The starting design was an 86-residue minibinder modeled against HisF, a subunit of bacterial imidazole glycerol phosphate synthase. No binding measurements were involved here; every structure and outcome was computed.

Target sequence: MVVAIDAKKNPGNNSWQVYTHGGRKPIDLDAIDWAKKVEQLGAGEILLTSMDSDGTKDGYDISLNAKVSEAINIPVIASGGAGKLEHMAEVLKKGKADAVLAASIFHFGEYTVSDVKNYLGSAGLPVRPA

Starting binder sequence: MSRRSRRRGRFEYAQIIVMPFHPEKGLDLDLTFELYAQEYNEEERKELERIKKQIEKESKGMSKKEIIILVLNYMMAFMRRVDERR

Predicted complex (target, then binder):
């Protein structure tokens, strides 16, 4: 079962606050601590959305994804910020994510899934053979 | 052959999750499944079509976030089944 975590970076430090209700309600919970808790409660995967990166197309939040992925043993699905193929490779490598969620980059016929797989494979990431 | 930490939920392969959104209608299920179908064989595509129909039935009345999670749950299970068979 996939559990969604929406996270917004706190001012002045390297931590993130959990939000619920589609990003409208802040919760007094650290995002990394919450990821550990939901794993303990039996989550199968985490959909991790950076509220700061979402919609920007400037890339995923590498630090957020890396810290969550390092803290847990279930897959992290990176969400928020995809604008080009390089962003996907970066969050899978440096961000240690297990999957990438992308929406806008497919709307205009710019890329197929095969294009993404070829790019990620050439970047040294393990991709499913055709 | 590389064996990554697949036990307990880590994926062997990087997974690409495609969810194009229509500005007014939300998640574009037709496009979503068309993009996935390109990556799978005939039997796998039949399974995807059944999944798509089930999502259409279950998603009635759901918010956009709920539909995203529903689709992810079905797709994660599907991808694991395909990985286990191949």

Binder residues Q15 to V18 formed a strand that paired, backbone to backbone, with the target strand around V100. The preceding loop set binder R10 against target D98 and binder Y13 against target P126 to P129. A binder helix, through residues K65 to D83, lay across target V2, A4, E45 and L47, while binder E39 reached target K117 from another helix.

The first variant changed R to Q at binder position 8, a loop site where the arginine only grazed target N73 and I74. The modeled complex suggested that binding was about the same as in the starting design, and the replacement was not kept. Glutamine just brushed N73, so there was probably little to gain or lose.

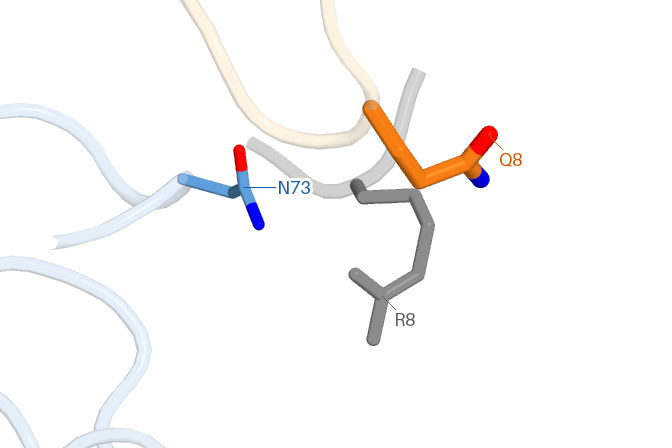
R to Q at position 8 beside target N73, with the old side chain gray, the new one orange and target residues blue. These views use one predicted model apiece and draw its polar contacts as dashes; the discussion ignores those that don't recur across predictions.

Next came R to K at position 10. This loop arginine hydrogen-bonded to the target backbone at S69, I72, N73 and I74 and formed a salt bridge with D98. Introducing lysine left predicted affinity essentially unchanged, and arginine stayed. Lysine lost most of the hydrogen bonds but preserved the one to I74 and the salt bridge, suggesting that a positive charge here may have been enough.

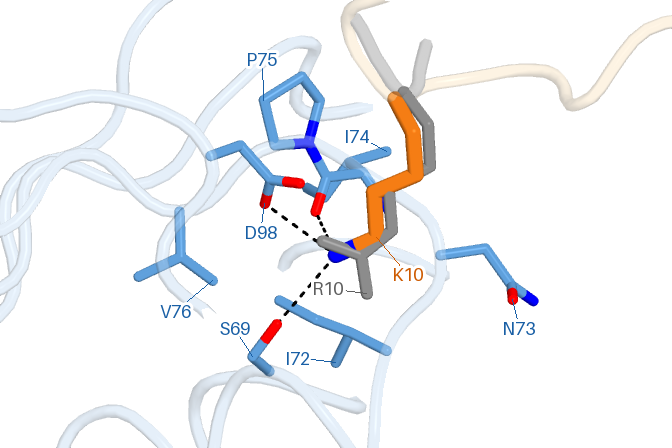
R to K at position 10, with target S69, I72 to V76 and D98.

F to I at position 21 altered a loop residue whose backbone hydrogen-bonded to target H107. This replacement was predicted to leave affinity as it was and was set aside. Isoleucine gave up that bond and rested against target A103, possibly an even trade.

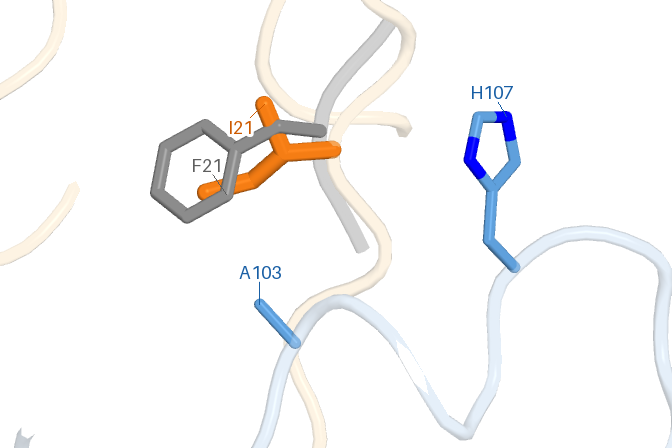
F to I at position 21, with target A103 and H107.

R to A at position 80 shortened a helix residue that formed a salt bridge with target E45. The model indicated no real change in binding, and arginine was retained. Alanine made no lasting contact with the target. The bridge therefore seemed to contribute little, as often happens when water competes for both charges.

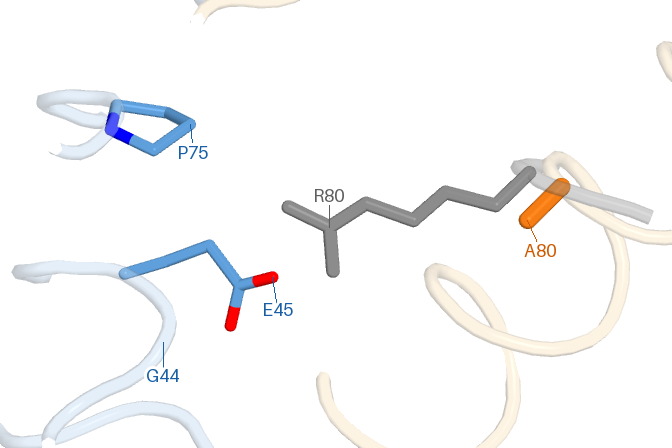
R to A at position 80, with target G44, E45 and P75.

Another variant changed F to Y at position 21, again starting from the phenylalanine with its backbone bond to target H107. Adding the hydroxyl left computed affinity about level, so the starting design remained the best design so far. Tyrosine only skimmed target A103 and H107. Together with the isoleucine result, this implied that little depended on this side chain.

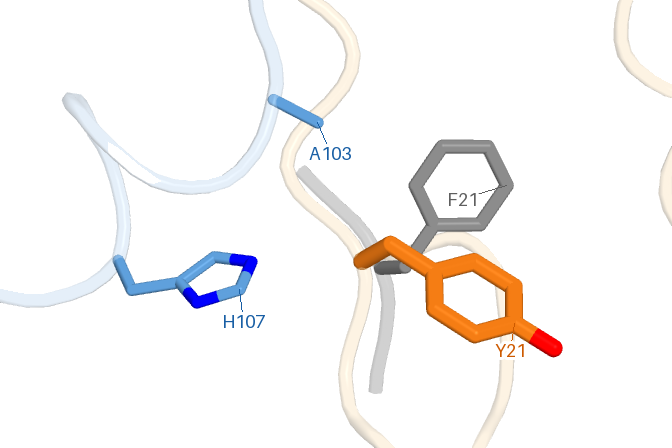
F to Y at position 21, with target A103 and H107.

I to F at position 17 fell in the binder strand, where isoleucine lay against target V100 and L101 and made backbone hydrogen bonds with V100 and A102. The replacement improved predicted affinity by a large margin, and this variant became the best design so far. Phenylalanine preserved the backbone bonds and the L101 contact while reaching target I77 and A99. Elsewhere, binder F11, I16 and I69 gained contacts with target A99, V100 and V2, respectively. The larger ring probably covered a hydrophobic patch on the target strands that the shorter, branched isoleucine could not span.

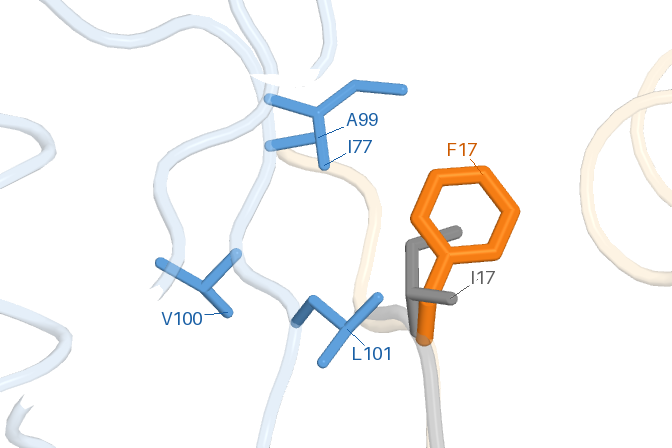
I to F at position 17, with target I77, A99, V100 and L101.

With F17 in place, M to L at position 76 changed a helix residue that touched target V2, E45 and I77. The modeled complex suggested tighter binding, and leucine was carried forward. It contacted only E45, while binder K65 gained a hydrogen bond to target T49. These contacts did not readily explain the gain, though a less flexible side chain that suits a helix may have been easier to hold in place.

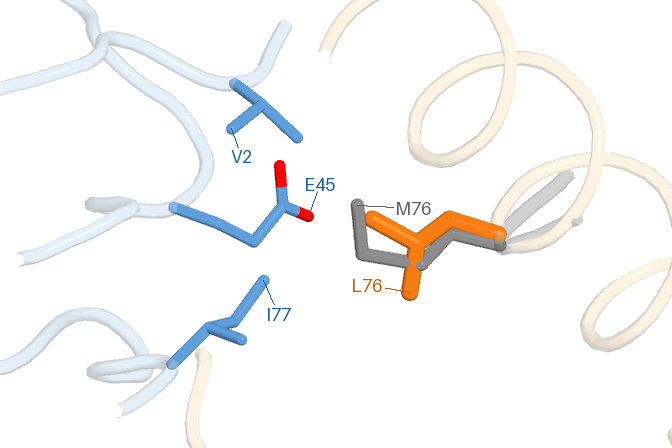
M to L at position 76, with target V2, E45 and I77.

M to S at position 19 came just past the binder strand, where methionine leaned on target L101 and shared a backbone hydrogen bond with A102. Introducing serine increased predicted affinity, and it joined F17 and L76 in the best design so far. Serine kept both interactions, touched target A103 and made a backbone hydrogen bond to target H107. Binder H22 also met H107, and binder I16 exchanged target V100 for F106 and V113, although binder L72 lost target I77. A smaller side chain may have let the loop settle closer to the target.

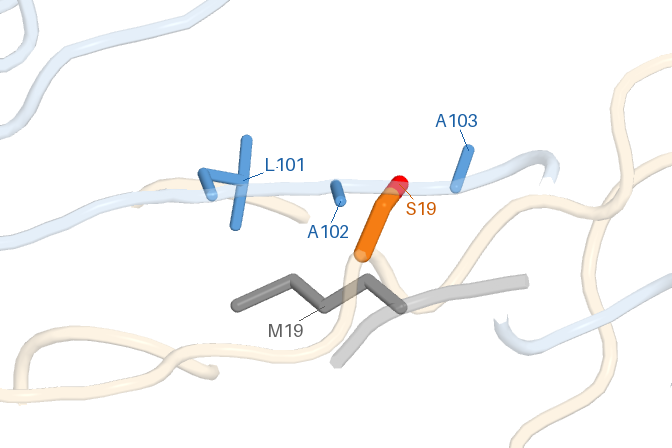
M to S at position 19, with target L101, A102 and A103.

R to Y at position 7 replaced a loop arginine that scarcely reached target N73. Affinity was predicted to stay as it was, and the variant was not adopted. Tyrosine lay against target D98 and P126, and binder L72 picked up target L101, but the added contacts brought no evident benefit.

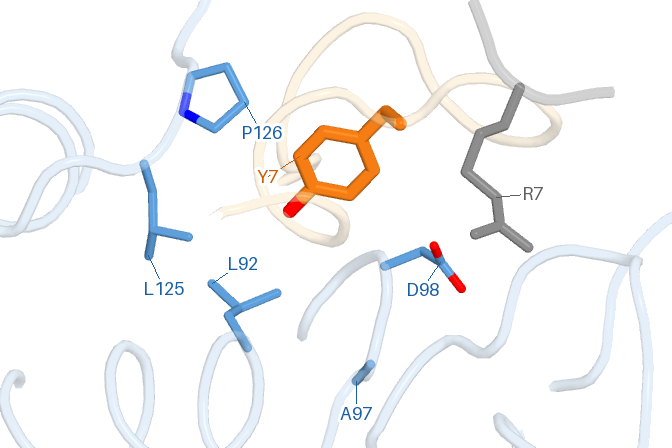
R to Y at position 7, with the old binder overlaid on the new pose beside target L92, A97, D98, L125 and P126.

K to R at position 65 involved a helix lysine that touched target A4 and formed a salt bridge with D6. In the model, binding matched that of the best design so far, so lysine stayed. Arginine made the same contacts, and binder L72 again reached target L101. Either positive side chain appeared able to partner the aspartate.

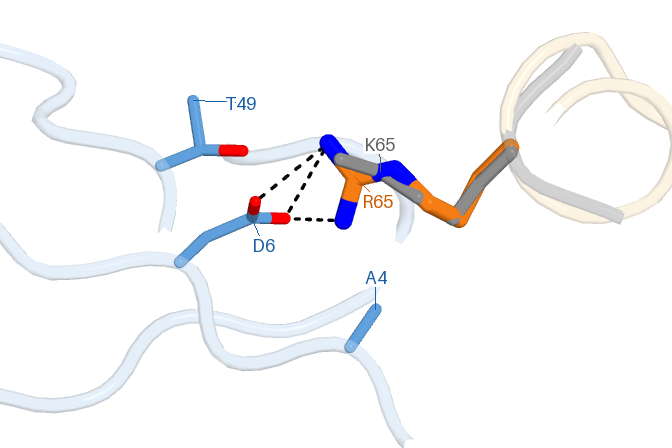
K to R at position 65, with target A4, D6 and T49.

R to F at position 80 put an aromatic ring in place of the arginine paired with target E45. Introducing it left expected affinity unchanged, and it was not carried forward. Like alanine, phenylalanine found no stable contact, which supported the inference that this salt bridge was dispensable.

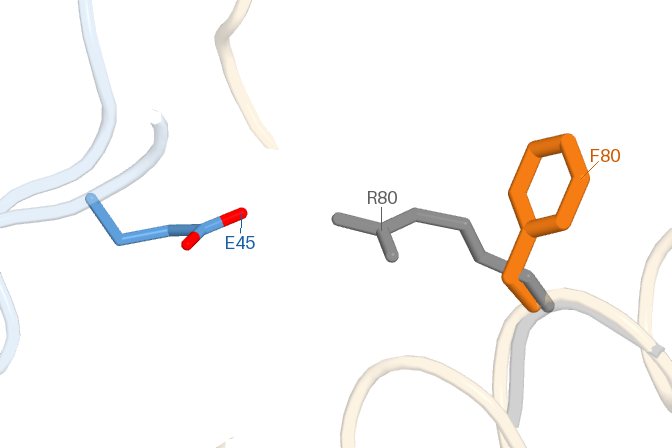
R to F at position 80, with target E45.

D to G at position 28 removed a loop side chain in marginal contact with target H107. The replacement left predicted affinity about where it was, and aspartate remained. Glycine was equally marginal, while binder T32 gained a hydrogen bond to H107 and binder L35 met target T112. Greater loop flexibility may have offset those additions.

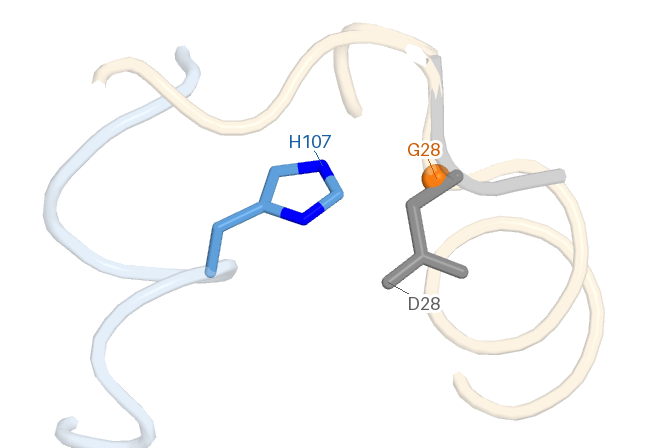
D to G at position 28, with target H107.

A to K at position 14 lengthened a loop residue that sat against target L92 and shared a backbone hydrogen bond with P126. The modeled complex pointed to similar binding, so alanine was kept. Lysine held those interactions, extended along target D98, L125 and P126, and hydrogen-bonded to the backbone of A97. The cost of ordering a long, charged side chain may have canceled the benefit.

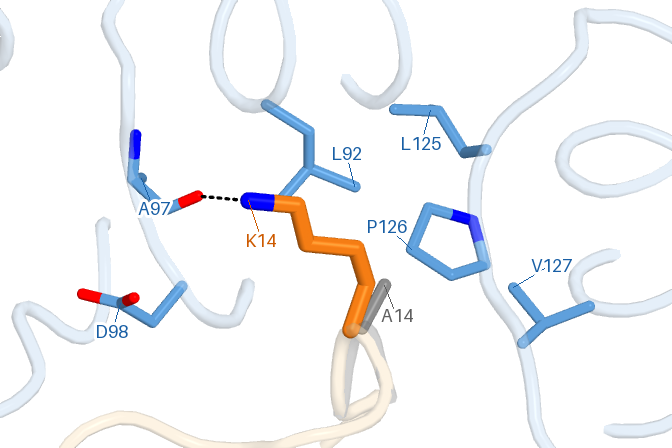
A to K at position 14, with target L92, A97, D98 and L125 to V127.

R to K at position 10 was then tried in the design carrying F17, L76 and S19. The arginine still bonded to the target backbone at S69 and I72 to I74 and paired with D98. Introducing lysine made no appreciable difference to computed affinity, and arginine was retained. As before, the I74 bond and the salt bridge survived, consistent with charge mattering more than the full hydrogen-bond network.

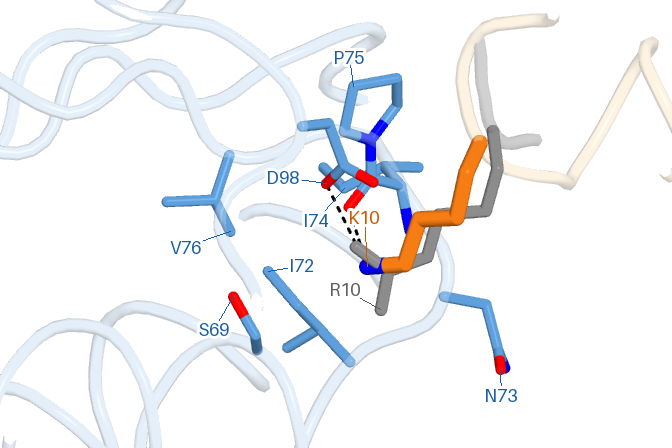
R to K at position 10, among target S69, I72 to V76 and D98.

L to F at position 31 enlarged a helix residue resting on target H107. This replacement was predicted to leave affinity much as it was and was set aside. The ring reached target F106 as well as H107; the contacts alone did not explain why that failed to help.

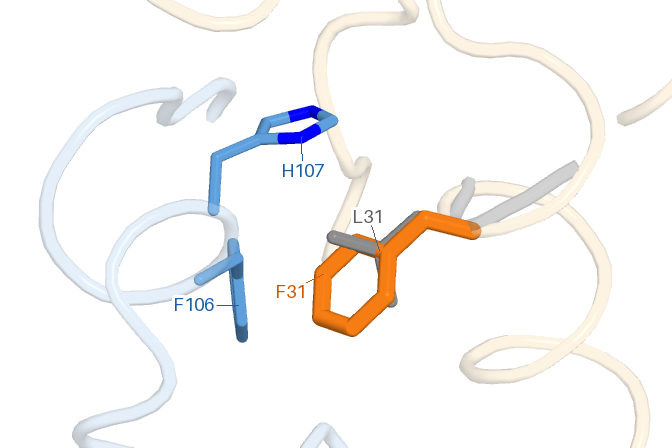
L to F at position 31, with target F106 and H107.

I to V at position 69 trimmed a helix residue that touched target V2, A4 and L47. The model suggested no clear change in binding against the best design so far, and isoleucine stayed. Valine contacted only V2, so the extra reach of isoleucine was apparently not essential.

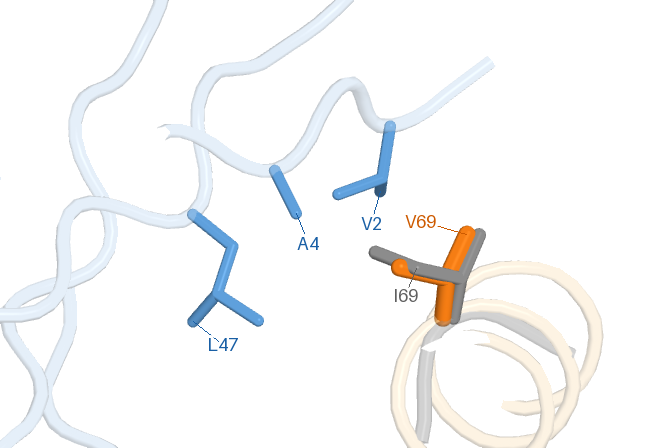
I to V at position 69, with target V2, A4 and L47.

The best design overall combined I to F at position 17, M to L at position 76 and M to S at position 19. It was predicted to bind far better than the starting design, and its interface was modeled with confidence.

Final binder sequence: MSRRSRRRGRFEYAQIFVSPFHPEKGLDLDLTFELYAQEYNEEERKELERIKKQIEKESKGMSKKEIIILVLNYMLAFMRRVDERR

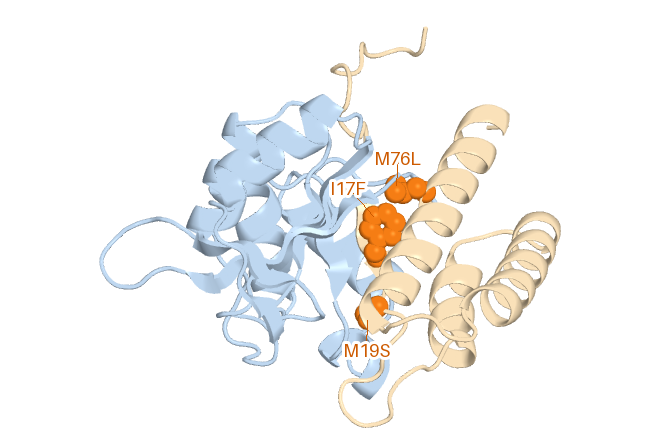
The whole final complex, with the target pale blue, the binder pale orange and the side chains that differ from the start shown as orange spheres.

Taken together, the predictions favored a binder strand paired with the target backbone from D98 to A102, with hydrophobic side chains on both faces. The strongest preference was for an aromatic ring at binder position 17, over target I77, A99 and L101. Beside it, binder I16 faced target F106, V113, V116 and L120, and binder V18 touched F106, though neither was varied. The models also preferred a small serine at position 19, where the chain passed target A103 and H107, and leucine at position 76, beside target E45. Around this core, the best design kept positive residues at positions 10 and 65, facing target D98 and D6, where lysine and arginine served about equally, and an aliphatic residue at position 69, where isoleucine or valine sufficed.

The choices to avoid, by these predictions, were the smaller isoleucine at position 17 and long, flexible methionines at positions 19 and 76. The models also gave no reason to add bulk at positions 7, 14 or 31 merely to touch more of the target, or to rely on the side chains at positions 8, 21 and 80, where none of the replacements appreciably moved predicted affinity.